The binder, a nanobody, covered a mostly helical surface of the large ribosomal subunit protein eL8 from Nitrososphaerota, where a helix near the N-terminus lay beside the C-terminal helix. All structures and binding effects described here were computed rather than observed.

Target sequence: MGKAYYIKFETPPDLVSPILEALRVAATSGKVKKGTNEVTKAIERGSSKLIIIAEDVEPPEVVAHLPLLCEEQGAAFAFVPTRQDIGKSLGIDVVTAAAAILDAGDAQHIVDQVITSIEKIKGGSSAQ

Starting nanobody: QVQLQESGGGLVQAGGSLRLSCAASEHLVIIDAMGWFRQAPGKEREFVAAITWKGGDTYYADSVKGRFTISRDNAKRTQYLQMSSLKPEDTAVYYCAALLYDSGSFGEEEFDYWGQGTQVTVSS

Computed backbone of the complex, before any changes:
Amino acid sequence: MGKAYYIKFETPPDLVSPILEALRVAATSGKVKKGTNEVTKAIERGSSKLIIIAEDVEPPEVVAHLPLLCEEQGAAFAFVPTRQDIGKSLGIDVVTAAAAILDAGDAQHIVDQVITSIEKIKGGSSAQ
Amino acid sequence: QVQLQESGGGLVQAGGSLRLSCAASEHLVIIDAMGWFRQAPGKEREFVAAITWKGGDTYYADSVKGRFTISRDNAKRTQYLQMSSLKPEDTAVYYCAALLYDSGSFGEEEFDYWGQGTQVTVSS
């Protein structure tokens, strides 16, 4: 399956479960926002700890601005395979194209480790 | 929060053996590899061995090949360094280290978490 053009780097499969766990834990013990509009606002305000974007968004224009905005604002972001994964992690029955962790709550150590790994992936991808 | 705890260091005579252990706390949720470094007095910290967490592939510094064996037990979240045929030159503080993303390099700068170290002293 080809990747949509907004997917700036490959999130390792082993990182997907920690990302979704961080979202699930933050949804119950911290503060999260869901949906492209609320996520966009969080990035612009500089209030996000980690932005999570689904790789299966159609049409891709719904979320295509998010990676670019994150890079501009210095916000950490990562990709997960499906909108269903994001929705399930939030404890809701609807698919969700993007989510923002604003307060990680009990998941802060997970978020920190995810960001460390993502920074290495992006540095490795852009090096050479 | 994230902690790596070494154990098993001590004093041993040349030709002897020691087994080092390093346990990772539950807060370390991402592990691509673990390894050991050592630092002798007045020297730079140097790579000893590494093991990939899922595949179990092992890597060794030339100075320890054939004498040291690294292994891990994923269920116990623990890596081990079996040191045999020890020499006075192996005297050092041994550090456990964990790496969150394996880019194909095991340089010191690639490791994200470090233990406090355990002293190994090899006497004549």

Numbering ran sequentially along each chain, not by an antibody scheme. Initially, the binder's CDR1 lay across target L15, P18, H109, I110, Q113 and V114, CDR2 reached target D14, and CDR3 met target Q113, T116, K120 and I121. Each trial mutated the incumbent, the best binder so far.

## Trial 1: V29I, I30V

With V29I and I30V, the binder was predicted to bind far less readily. In CDR1, V29 had touched target I110, while I30 had rested against target L15, P18, Q113 and V114. The variant could not be placed reliably. Shortening residue 30 may have left that largely nonpolar patch underfilled, but the mutations were not separated. The incumbent stayed.

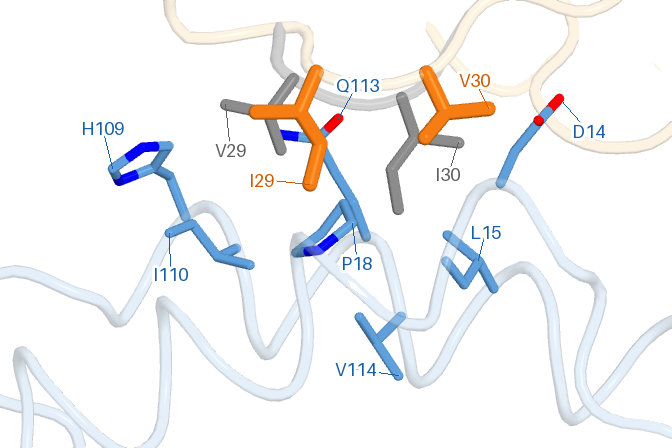
V29I and I30V near target L15, P18, I110 and Q113, with old side chains gray, new ones orange and target residues blue. Throughout, dashed lines are the polar contacts of just the one model drawn; the discussion ignores those that don't recur across predictions.

## Trial 2: V29S, Y113H

In the computational screen, V29S with Y113H was predicted to weaken binding sharply. No dependable complex emerged. Serine offered less nonpolar surface to target I110, and histidine put a smaller ring where binder Y113, in CDR3, had leaned on target Q113. Either could have mattered, and neither was kept.

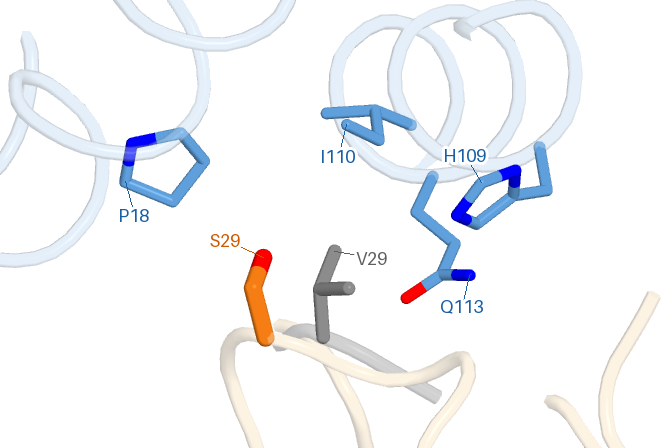
V29S, overlaid on the earlier design's pose, near target P18, H109, I110 and Q113.

## Trial 3: H27Q, L99I

In this binder, H27Q and L99I boosted predicted binding. Like the histidine, CDR1's Q27 lay against target H109 and hydrogen-bonded through its backbone to target Q113. In CDR3, L99 had made no lasting contact, and I99 only grazed target K120. Such small differences did not explain the gain. The variant became the incumbent.

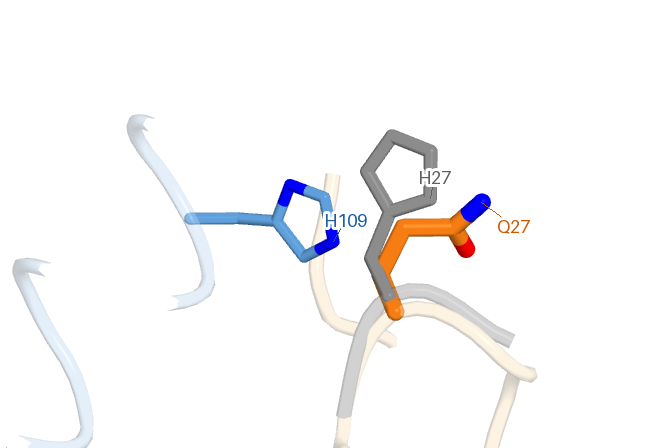
H27Q beside target H109.

## Trial 4: V29I, I30L

By prediction, V29I with I30L appeared roughly neutral. Binder I29 exchanged target I110 for P18, H109 and Q113, while binder L30 kept target L15, P18 and Q113 but lost V114. Both backbone hydrogen bonds to target Q113 survived, and binder D32 no longer sat near the like-charged target D14. Against trial 1, this suggested that leucine suited position 30 better than valine, although the background also differed. The incumbent stayed.

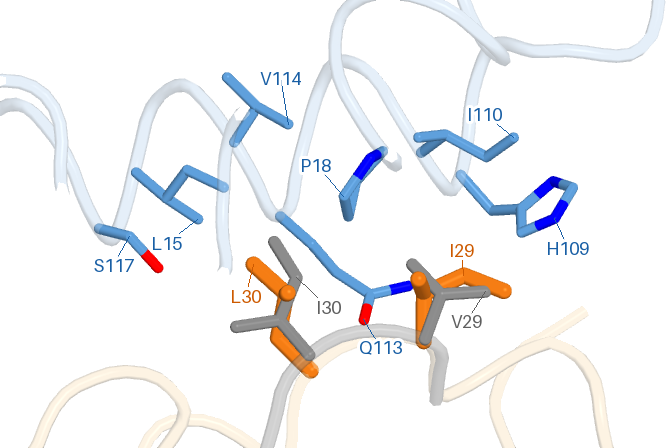
V29I and I30L among target L15, P18, H109, I110 and Q113.

## Trial 5: L100T, D112Y

Against the target, L100T and D112Y made for a much worse predicted binder. In CDR3, L100 had contacted target Q113 and T116, and D112 had formed a salt bridge with target K120. The variant's position was uncertain. Threonine was smaller and more polar than leucine, and tyrosine removed the negative charge, so either could have loosened the loop's hold. Both were discarded.

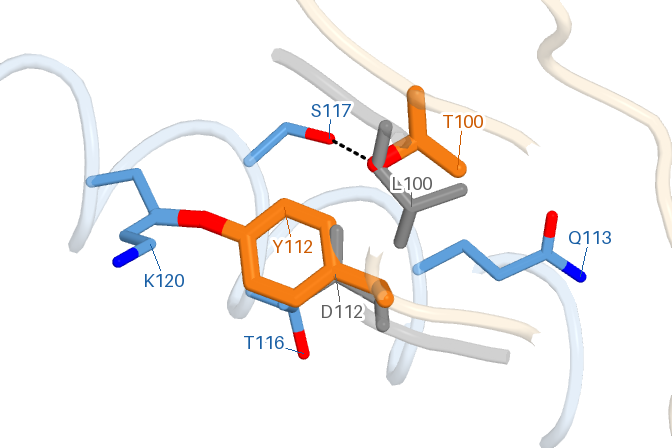
L100T and D112Y near target Q113, T116 and K120.

## Trial 6: D32N, Y113S

Carrying D32N and Y113S, the binder was expected to bind far less readily. No credible binding arrangement was found. Asparagine should have relieved repulsion between CDR1's D32 and target D14, but serine removed the ring resting on target Q113. Losing that ring, as in trial 2, was a plausible but unisolated cause. The incumbent stayed.

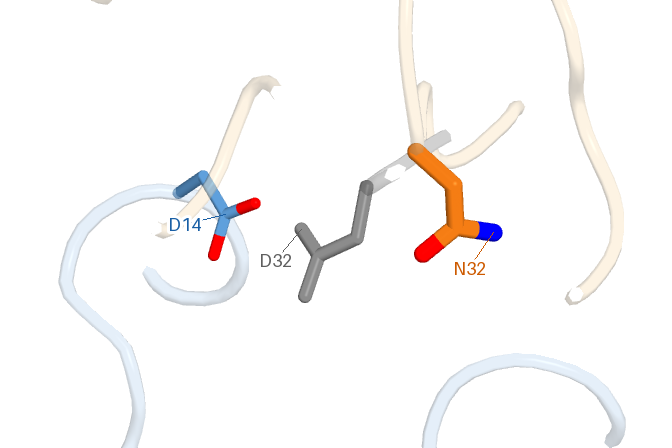
D32N beside target D14.

## Trial 7: L100V, Y101R

In the screen, L100V with Y101R was predicted to leave binding about unchanged. Binder V100 preserved the contacts with target Q113 and T116. Binder R101 retained the tyrosine's contacts with target S117, K120 and I121, and added contact with target P12, a salt bridge to D14 and a hydrogen bond to S117. The cost of stripping water from charged groups may have offset those additions. The pair was not adopted.

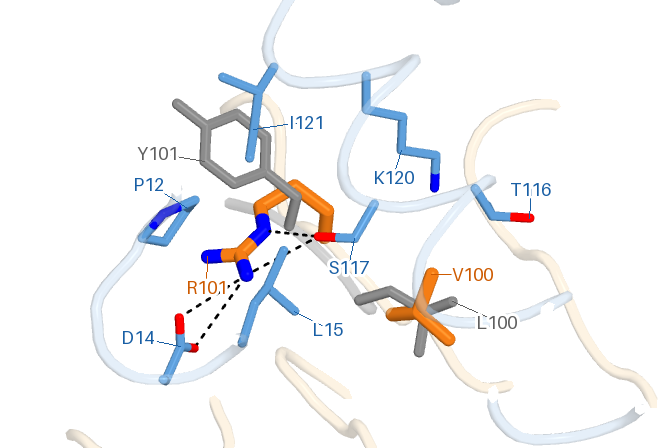
L100V and Y101R near target P12, D14, T116, S117, K120 and I121.

## Trial 8: L28H, K54Y

In this binder, L28H and K54Y greatly reduced predicted binding. L28, in CDR1, had only brushed target Q113, whereas K54, in CDR2, had formed a salt bridge with target D14. The variant had no trustworthy placement. Losing the charge pair seemed the likelier cause, though histidine could also have disturbed CDR1. The incumbent stayed.

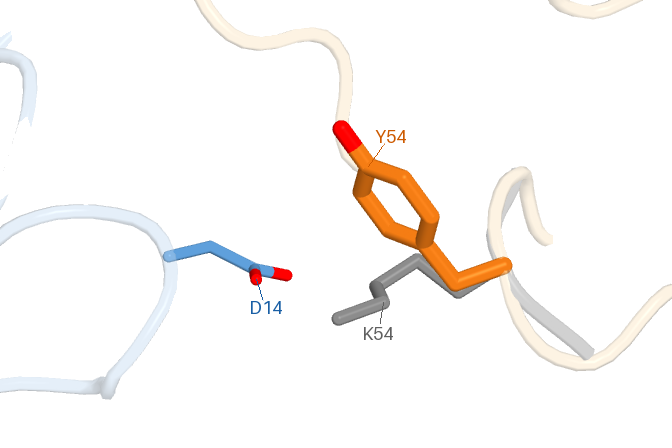
K54Y, overlaid on the earlier design's pose, beside target D14.

## Trial 9: I30L, L100V

As modelled, I30L with L100V appeared to boost binding. Binder L30 held on to target L15 and Q113, including the backbone hydrogen bond, but gave up P18 and V114. Binder V100 still met target Q113 and T116. Each mutation had already appeared in a neutral pair, and the contacts did not explain why this combination did better. It became the incumbent.

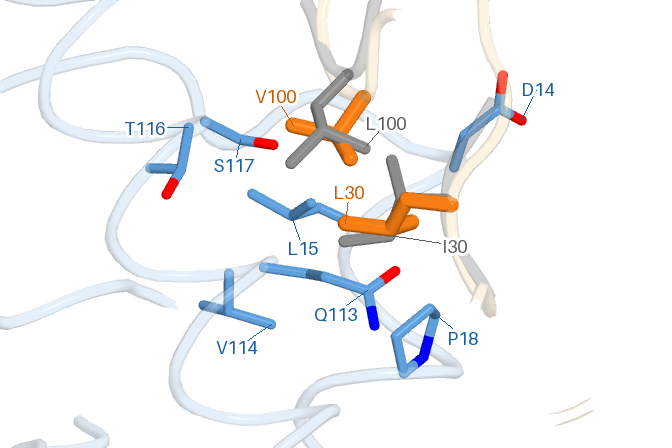
I30L and L100V near target L15, P18, Q113, V114 and T116.

## Trial 10: E110T, D112Q

Against the target, E110T and D112Q made for a far poorer predicted binder. Binder E110 had hydrogen-bonded through its backbone to target K120, while binder D112 had touched target T116 and paired with K120's charge. The complex could not be modelled with confidence. Removing both CDR3 acids probably weakened attraction to that lysine. Neither mutation was retained.

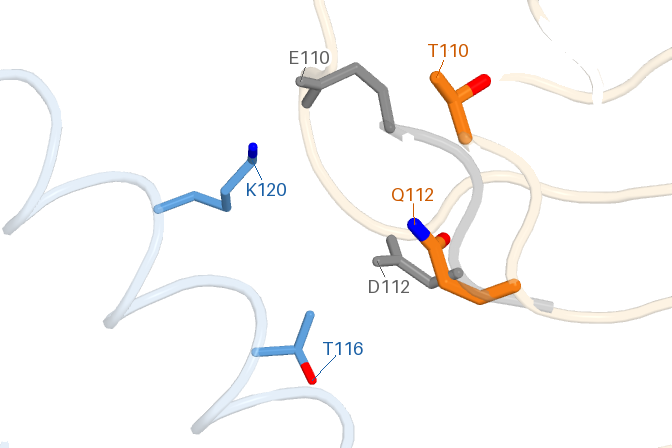
E110T and D112Q near target T116 and K120.

## Trial 11: Q27H, L30I

With Q27H and L30I, the binder was predicted to bind much less readily. Binder Q27 had lain against target H109, and L30 against target L15 and Q113; the variant lacked a reliable placement. Both mutations restored starting residues that had once supported an interface, so their effect seemed to depend on context, now including binder I99 and V100. The incumbent stayed.

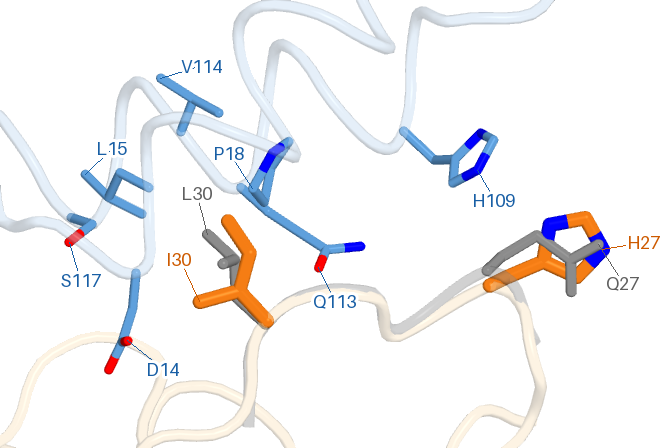
Q27H and L30I near target L15, P18, H109 and Q113.

## Trial 12: Y101L, D112Q

In the screen, Y101L with D112Q was predicted to weaken binding severely. The model settled on no convincing complex. Leucine had less reach than the tyrosine spanning target S117, K120 and I121, and glutamine again removed the salt bridge to target K120. The recurrence of D112Q cast suspicion on it without clearing Y101L. Both were dropped.

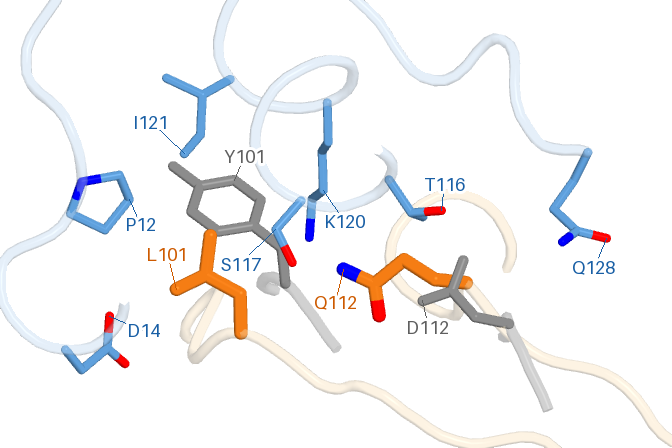
Y101L and D112Q near target T116, S117, K120 and I121.

## Trial 13: I99L, D112P

In this binder, I99L and D112P sharply reduced predicted binding. The binding geometry was left uncertain. I99 had only skimmed target K120, but proline removed D112's charge and constrained the CDR3 backbone. Large losses had now accompanied tyrosine, glutamine and proline at binder position 112, consistent with a need for its salt bridge. The incumbent stayed.

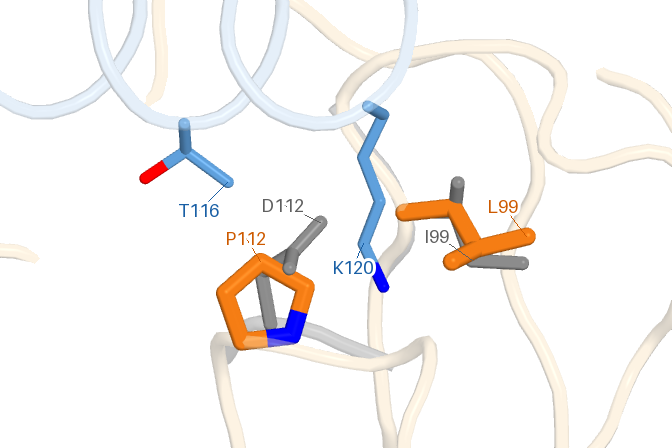
I99L and D112P near target T116 and K120.

## Trial 14: V29I, S103R

By prediction, V29I with S103R appeared to boost binding. Binder I29 again traded target I110 for P18, H109 and Q113, keeping its backbone hydrogen bond. In CDR3, S103 had made no consistent contact, whereas R103 lay along target K120 and hydrogen-bonded to its backbone. Binder V100 lost contact with target Q113. Arginine's reach and isoleucine's larger nonpolar surface could both have helped. The variant became the incumbent.

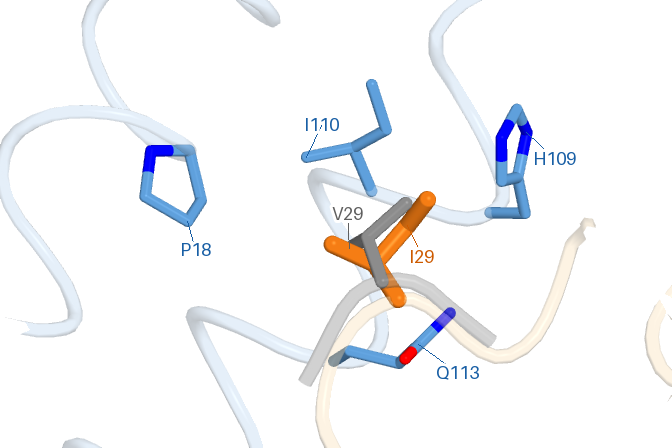
V29I among target P18, H109, I110 and Q113.

## Trial 15: Q27R, L28I

Against the target, Q27R and L28I made for a much worse predicted binder. Binder R27 kept the contact with target H109 and the backbone hydrogen bond to target Q113, and I28, like leucine, only brushed Q113. Elsewhere, binder I29, L30 and Y101 gained target I110, D14 and P12, respectively, while binder L30 lost its packing against target Q113 and binder D112 lost target T116. These shifts did not clearly explain so large a drop. The incumbent stayed.

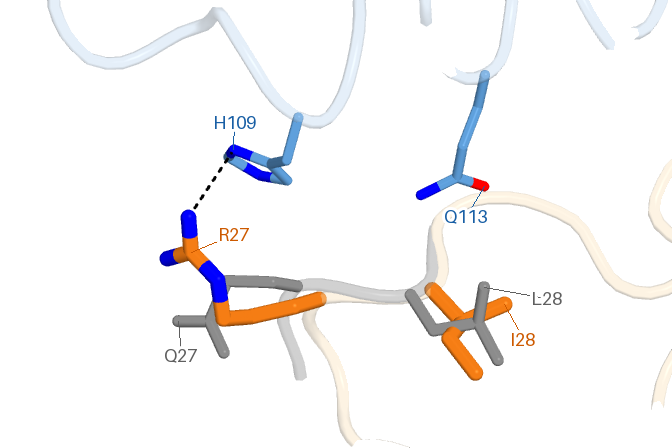
Q27R and L28I near target H109 and Q113.

## Final design and target preferences

The best design came from trial 14 and carried H27Q, V29I, I30L, L99I, L100V and S103R. It was predicted to bind far better than the start, with a confidently modelled interface.

Final nanobody: QVQLQESGGGLVQAGGSLRLSCAASEQLILIDAMGWFRQAPGKEREFVAAITWKGGDTYYADSVKGRFTISRDNAKRTQYLQMSSLKPEDTAVYYCAAIVYDRGSFGEEEFDYWGQGTQVTVSS

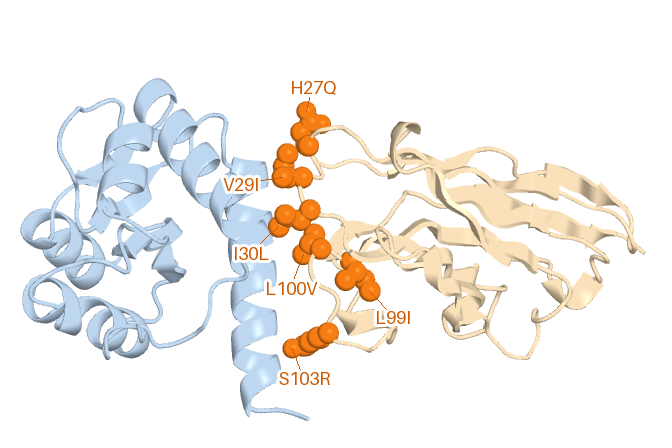
The final complex, with the target pale blue, the binder pale orange and side chains differing from the start as orange spheres.

The predictions favored an interface built around target Q113 and K120, although paired mutations left individual contributions uncertain. Target Q113 took backbone hydrogen bonds from binder positions 27, 29 and 30 and contacted the ring of binder Y113. The preferred CDR1 had neutral glutamine at 27 against target H109, and aliphatic isoleucine at 29 and leucine at 30 over target P18 and L15.

Around target K120, the predictions favored binder acids at 110 and 112, arginine at 103, and a long side chain at 101, where tyrosine was kept and arginine seemed tolerated. A compact nonpolar valine at binder position 100 suited target T116, and binder K54 supplied a positive partner for target D14.

The changes to avoid, on these predictions, were removing the charges at binder positions 54, 110 or 112, shrinking 29, 30, 101 or 113, making 100 polar, and replacing Q27 or L28. Added contacts alone did not reliably signal better predicted binding.